Scientist: The target is NIPSNAP domain-containing protein, with the sequence: MFYMIEFDQKPGVKRTQVAEAYQRFADHFAKALPQFKLVGLFSRDLYVGHRPQYMALWEFSAYADLDAWEKLWTTDEEGRRLAQELSDLAQDWDAKVMTKLL

The starting minibinder is: SLKEVKKEARKYIKALRKVLPKKARQLKRFAKRHLKGVTKEVLAHARALAPSVMMSTMNPEVEKAQRKFLKAMKEELS

The predicted pose of the binder on its target:
């Protein structure tokens, strides 16, 4: 099962700022939420297509793993701080659970 | 109860509309389509949407409304 996160950068934000902030966020969650594995953070190449500018893909095993995430969000001050840093750089957030068909 | 889930959904939509009208429309469509009954899958998708809202606003009123909505869904599922 996959959790797909989409977003755009705010005006004046550089791709390297987004990548560095996301890396810090992901490094924290590698320790705090090992049930979720970051597959990758992707950005649109050559600005071809429509939104999003960025897509992060996380892998997890079952719907029950989302319970661990929800509990962590209410108790993990460092995770929320790192999320705030990302929120300051990005906008138009969307997220969805995806099933791998092939 | 399902009545309580729909009540909390309306409150969450109202709070969200003040700061993120596009997300509020998404939540309204989700509620209309999927809250005729709460399943494990419906709850999981409501949980999966929560971070995108939190990342977008970091607003305490929205957070409170979100928590109450998710709690009502968990109680209905039980």
């Amino acid at each position: 099962m996959f959790y797909m996160i989409e977003f755009d950068q705010k005006p004046g934000v550089k791709r390297t700022q987004v990548a560095e902030a996301y890396q810090r966020f992901a490094d924290h969650f590698a320790k705090a939420l090992p049930q979720f594995k970051l597959v990758g953070l992707f950005s649109r190449d050559l600005y071809v297509g429509h939104r999003p500018q960025y897509m992060a893909l996380w892998e997890f095993s079952a719907y029950a793993d989302l319970d661990a995430w929800e509990k962590l969000w209410t108790t993990d001050e460092e995770g929320r701080r790192l999320a705030q840093e990302l929120s300051d750089l990005a906008q138009d957030w969307d997220a969805k659970v995806m099933t791998k068909l092939l | 109860s399902l009545k309580e889930v729909k009540k909390e959904a309306r409150k969450y939509i109202k709070a969200l509309r003040k700061v993120l009208p596009k997300k509020a429309r998404q939540l309204k469509r989700f509620a209309k389509r999927h809250l005729k009954g709460v399943t494990k899958e419906v709850l999981a998708h409501a949980r999966a949407l929560a971070p995108s809202v939190m990342m977008s606003t970091m607003n305490p009123e929205v957070e409170k409304a979100q928590r109450k909505f998710l709690k009502a869904m968990k109680e209905e599922l039980s």

Colleague: All structures and outcomes here are computed predictions, with no lab measurement behind them.

Scientist: Should the binder mutant with A48Y and P51M be considered a downgrade from the starting design?

Colleague: Yes, a predicted downgrade. In the binder's helix 3, A48 rests against target Y3 and hydrogen-bonds to it through the backbone, while P51 lies against target W69. The mutant cannot be placed on the target with confidence. The larger side chains may not fit, but neither can be blamed alone. The starting design remains the running best.

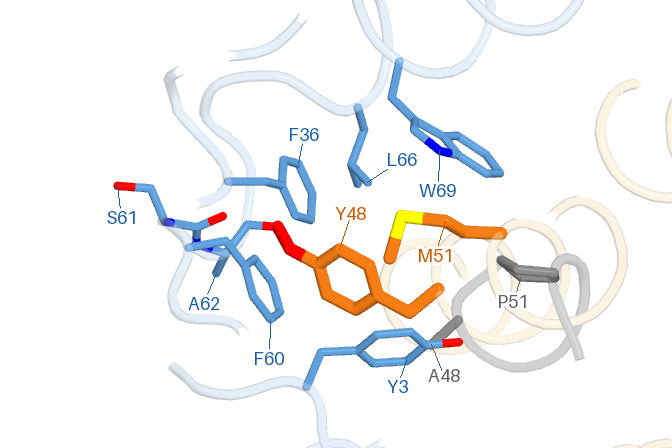
A48Y and P51M, with old side chains in gray, new ones in orange, and target residues including Y3, L66 and W69 in blue. Here and below, any dashes link polar atoms that lie close in one sampled model; the discussion ignores those that don't recur across predictions.

Scientist: Up, down, or flat: binding after S56M?

Colleague: Down, by prediction. Binder S56, in helix 3, only grazes target S87 and W93, and with methionine there, no reliable bound arrangement emerges. This suggests too little room for a long side chain. Serine stays.

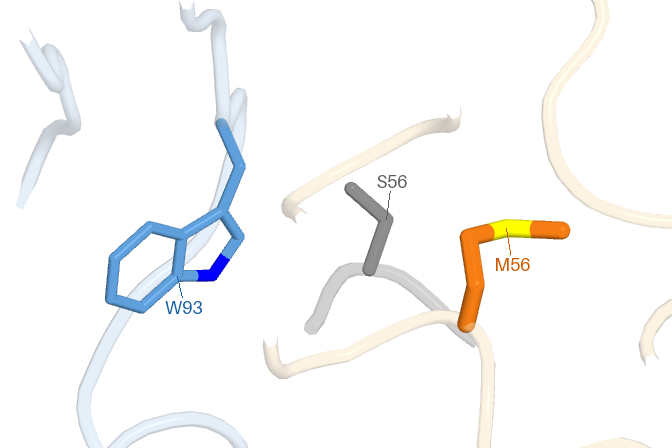
S56M beside target W93, with the mutant laid onto the earlier design's pose.

Scientist: True or false: the L49I mutant binds less tightly than the running best.

Colleague: False; predicted binding is roughly equal. Leucine and isoleucine at this helix 3 position both just brush target A95, although binder K40 gains a contact with target Y63. Exchanging similar hydrophobic side chains at such a marginal contact seems to matter little, and the mutation is not kept.

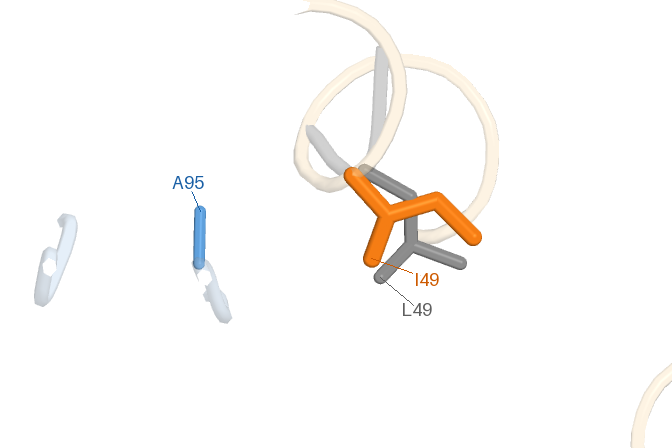
L49I beside target A95.

Scientist: Would R47N help or hurt the interaction?

Colleague: Neither, really, in the prediction. Binder R47, in helix 3, forms salt bridges with target D67 and E70. Asparagine instead hydrogen-bonds to target D67 and lies against L66 and E70. Binder H45 also meets target V97, and binder L70 meets target E70. These contacts may make up for the lost charge pairing. Without a gain, arginine stays.

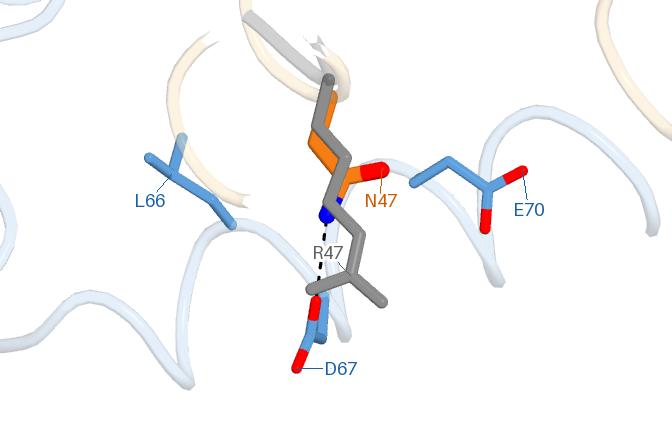
R47N with target L66, D67 and E70.

Scientist: I'm curious whether R47Y, M55S, S56W and M58Q together leave the target bound more firmly.

Colleague: No, less firmly, as modelled, so all are dropped. In the running best, binder R47 has its salt bridges, M55 in helix 3 nestles among target W73, A83, L86 and W93, and binder M58 in the following loop touches target Q84. The mutant has no trustworthy placement to compare. Lost charge pairing, lost hydrophobic surface and crowding at binder position 56 are all plausible causes that this mutant cannot separate.

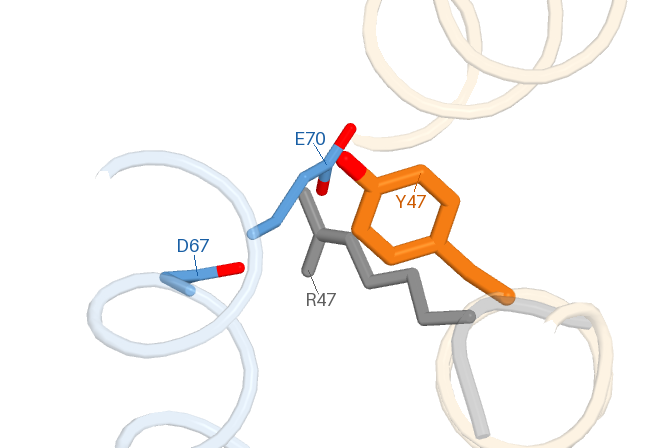
R47Y near target D67 and E70, with the mutant laid onto the earlier design's pose.

Scientist: After P60K, does binding go down?

Colleague: No, it is predicted to go up, and this becomes the running best. Binder P60, in helix 4, has no lasting target contact, whereas lysine lies against target R80. Both are positive, so charge does not explain the gain. Elsewhere, binder R47, M54 and M58 gain contacts with target L66, W69 and W73 respectively, while binder A48 loses its packing against target Y3. Replacing the rigid proline may let the neighbouring backbone settle differently.

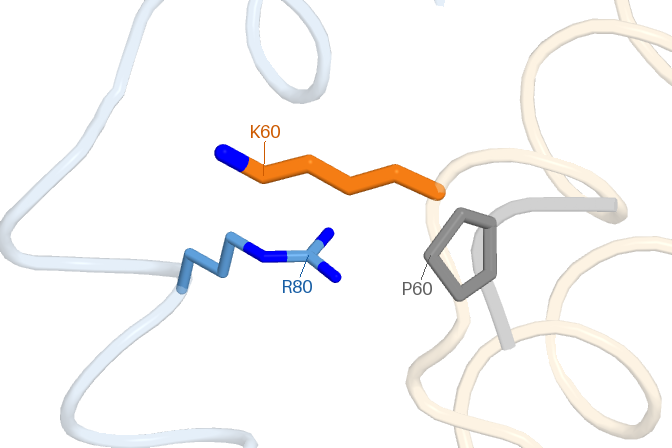
P60K beside target R80.

Scientist: Should adding P51H count as a downgrade?

Colleague: No, a predicted upgrade, and it is carried forward. Proline in helix 3 touches target Y3 and W69. Histidine keeps both, reaches target I5 and hydrogen-bonds to Y3. Its flat, polar ring plausibly suits these aromatic neighbours, and removing proline may steady the helix. Binder Q26 also gains a hydrogen bond to target D94, and binder A48 settles against target Y3 and A95, though binder M54 and M58 lose some packing.

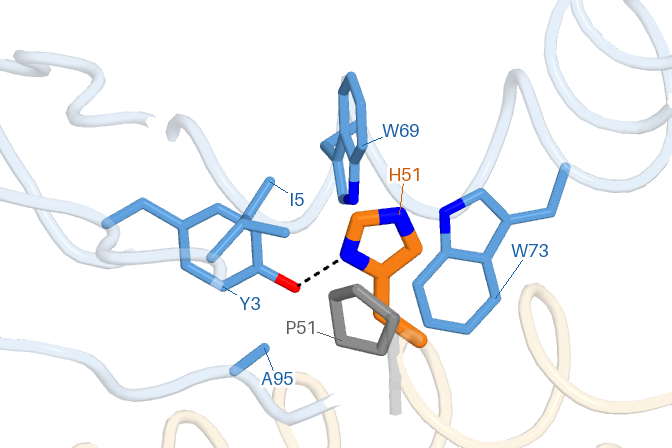
P51H among target Y3, I5, W69, W73 and A95.

Scientist: Up, down, or flat after E4K, H45D, S56A and E61K?

Colleague: Up, as computed, and all four join the running best. Binder positions 4, in helix 1, and 61, in helix 4, make no consistent target contact before or after. In helix 3, position 45 still grazes target V97, and alanine at 56 lightly touches target S87 as well as W93. Binder A44, R47 and M58 gain contacts with target V97, W73 and A83 respectively, while binder H51 loses target I5. No single mutation can take the credit.

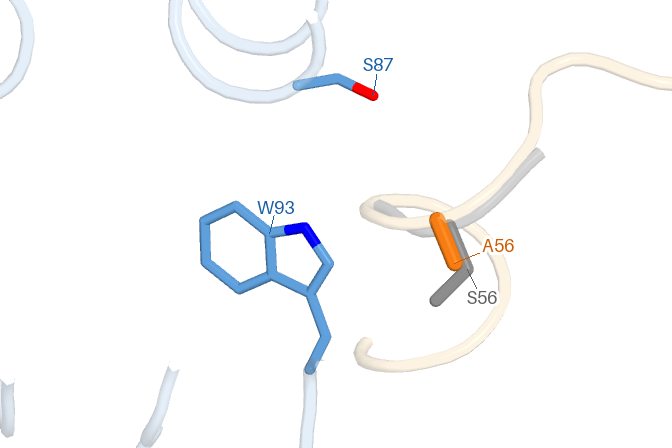
S56A beside target S87 and W93.

Scientist: True or false: A9L makes the binder hold less tightly.

Colleague: True, it is predicted to bind far less tightly, so alanine stays. Neither residue at this helix 1 position has a stable target contact, yet binder A44, R47 and A48 lose their respective contacts with target V97, W73 and K96. The effect looks indirect: leucine may disturb how the binder's own helices fit together.

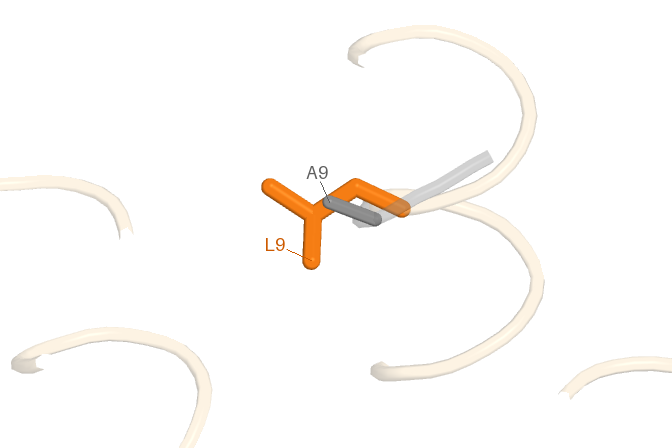
A9L, with no target residue close enough to be drawn.

Scientist: Would Q66F help or hurt?

Colleague: Hurt, according to the prediction, and the mutant is set aside. Glutamine in helix 4 just reaches target W73, while phenylalanine packs against it. Binder H51 and R67 also gain contacts with target I5 and T74. However, binder R47 loses target W73, binder M58 loses target A83, and binder M55 loses a backbone hydrogen bond to target W93. Those losses may outweigh the new aromatic contact.

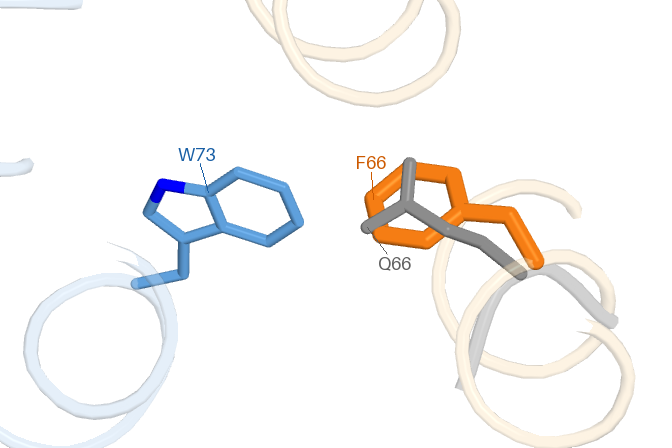
Q66F beside target W73.

Scientist: Does A50L leave the target bound more firmly than the running best does?

Colleague: No, far less firmly, as modelled. Binder A50, in helix 3, sits against target W73, but leucine holds no steady target contact. Binder A44 also loses target V97, though binder L70 gains target E70. Probably only a small side chain fits this close to the tryptophan, and alanine stays.

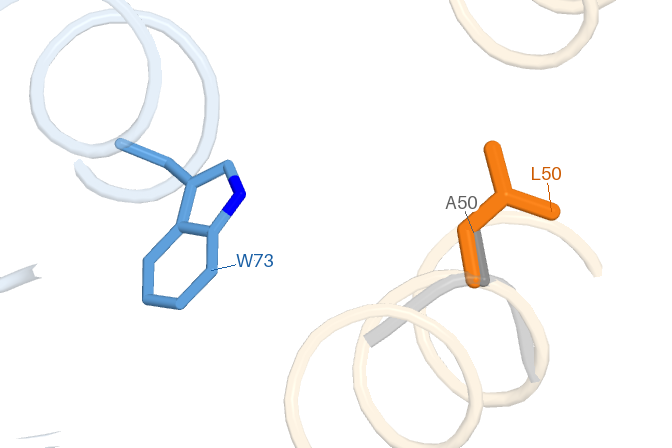
A50L beside target W73.

Scientist: With A48L and R67K, does binding go down?

Colleague: Yes, predicted binding drops sharply, and neither is kept. Leucine in helix 3 retains alanine's contacts with target Y3, A95 and K96 and adds V97. In helix 4, lysine loses arginine's faint touch on target T74. Binder K40, A44 and R47 lose target Y63, V97 and W73 respectively. Leucine may wedge helix 3 away, which would fit the A48Y mutant too, but neither mutant isolates position 48.

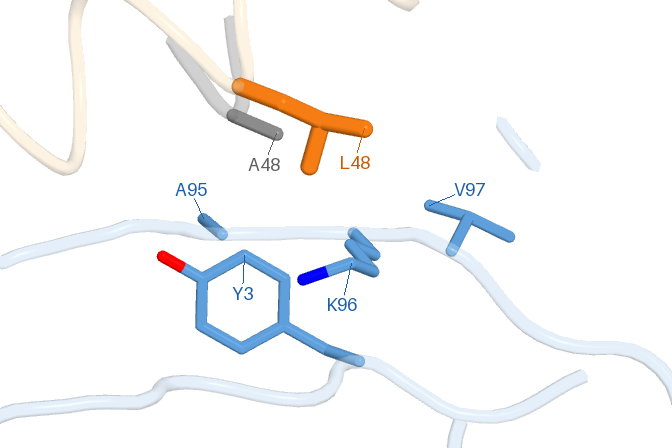
A48L among target Y3, A95, K96 and V97.

Scientist: Is E75K a downgrade from the running best?

Colleague: No, essentially a lateral move in the prediction. Neither glutamate nor lysine at this helix 4 position engages the target steadily, which probably explains why reversing the charge matters so little. Glutamate stays.

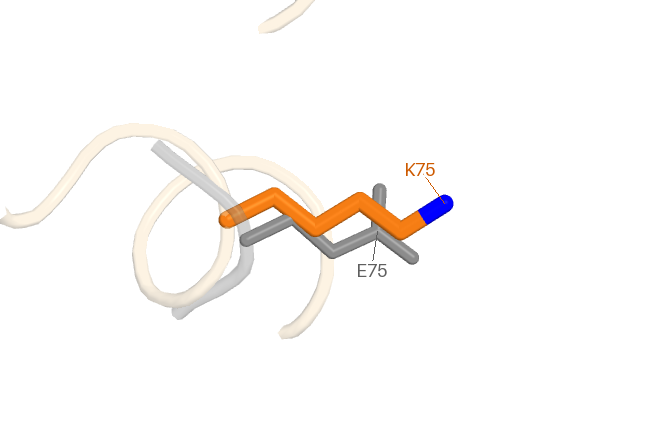
E75K, with no target residue near enough to be drawn.

Scientist: Up, down, or flat: binding after M54F and M58K?

Colleague: Down, as computed, so both methionines stay. Phenylalanine in helix 3 keeps the contact with target W73 and adds R80, while lysine in the loop keeps target Q84 but loses A83. Binder Q66 gains target W73, but binder R47 loses it, binder A48 loses target Y3, and binder M55 loses its backbone hydrogen bond to target W93. A rigid ring or a new charge may suit this patch less than flexible, nonpolar methionine, though either mutation could be responsible.

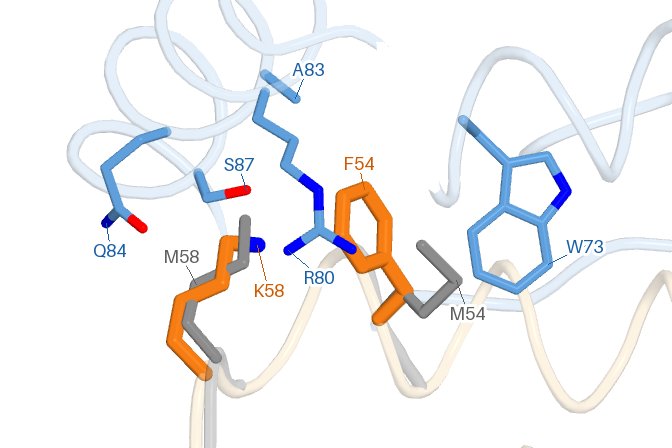
M54F and M58K with target W73, R80, A83, Q84 and S87.

Scientist: True or false: the mutant with L20N and Q66F binds less tightly than the running best.

Colleague: False; it is predicted to bind more tightly, and both are carried forward. Binder position 20, in a loop, has no persistent target contact either way. Binder F66 again packs against target W73, with the same losses at binder R47 and M55. This time binder K22 gains a salt bridge with target D92, and binder A56 and M58 gain packing against target W93 and R80. Since Q66F alone does worse on the same design, L20N makes the difference in this pairing, perhaps by reshaping the loop before helix 2. Its effect without F66 is unknown.

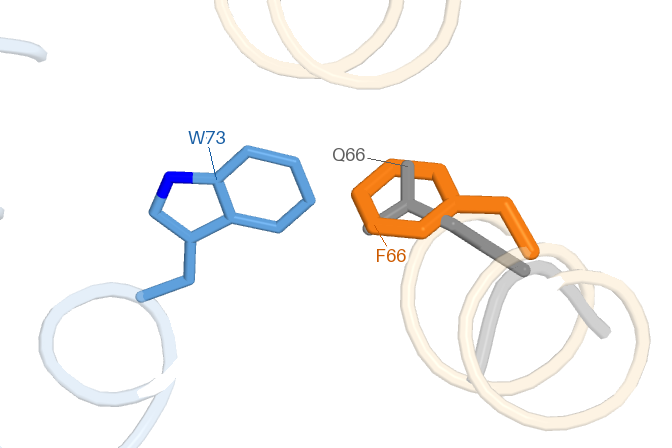
Q66F beside target W73.

Scientist: Would M55L with N59Q help or hurt?

Colleague: Neither, by prediction, so they are not kept. Leucine in helix 3 preserves the contacts with target A83 and W93 and the backbone hydrogen bond to S87, but loses L86. Binder loop position 59 still only skims target R80. Binder D45 gains a hydrogen bond to the backbone of target V97, while binder A56 loses its packing against target W93. Another hydrophobic side chain seems tolerable at 55, at least in this pair.

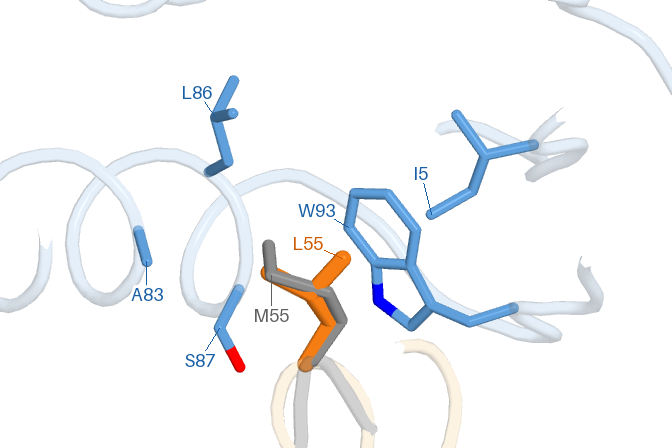
M55L among target I5, A83, L86, S87 and W93.

Scientist: Which design is best overall?

Colleague: The one carrying E4K, L20N, H45D, P51H, S56A, P60K, E61K and Q66F. It is predicted to be far better than the start, with a confidently modelled interface. Its sequence is: SLKKVKKEARKYIKALRKVNPKKARQLKRFAKRHLKGVTKEVLADARALAHSVMMATMNKKVEKAFRKFLKAMKEELS

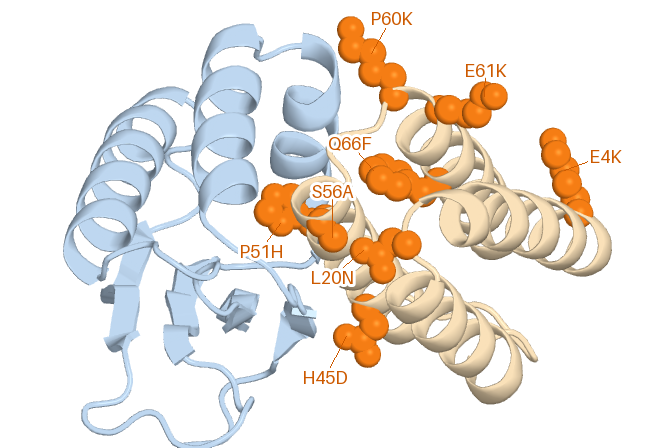
The final complex, with the target in pale blue, the binder in pale orange, and side chains that differ from the start as orange spheres.

Scientist: What does this target want from a binder?

Colleague: The predictions favor a helix 3 that lies close against the target's aromatic residues. Binder position 51 does well with histidine, which hydrogen-bonds to target Y3 and packs against Y3, W69 and W73. Flexible hydrophobic side chains at binder 54, 55 and 58 cover target W73, A83, L86 and W93. Around them, binder K22, R47, E63 and K74 pair with opposite charges on target D92, D67, R80 and E70, although asparagine is tolerated at 47. Lysine is favored over proline at binder 60, and phenylalanine at 66 only alongside L20N.

What the predictions disfavor is bulk where the fit appears tight. They favor alanine at binder 50 and, away from the interface, at 9, with small side chains at 56 and probably 48. They also caution against polar replacements for binder M55 and M58, though that evidence comes only from combined mutations.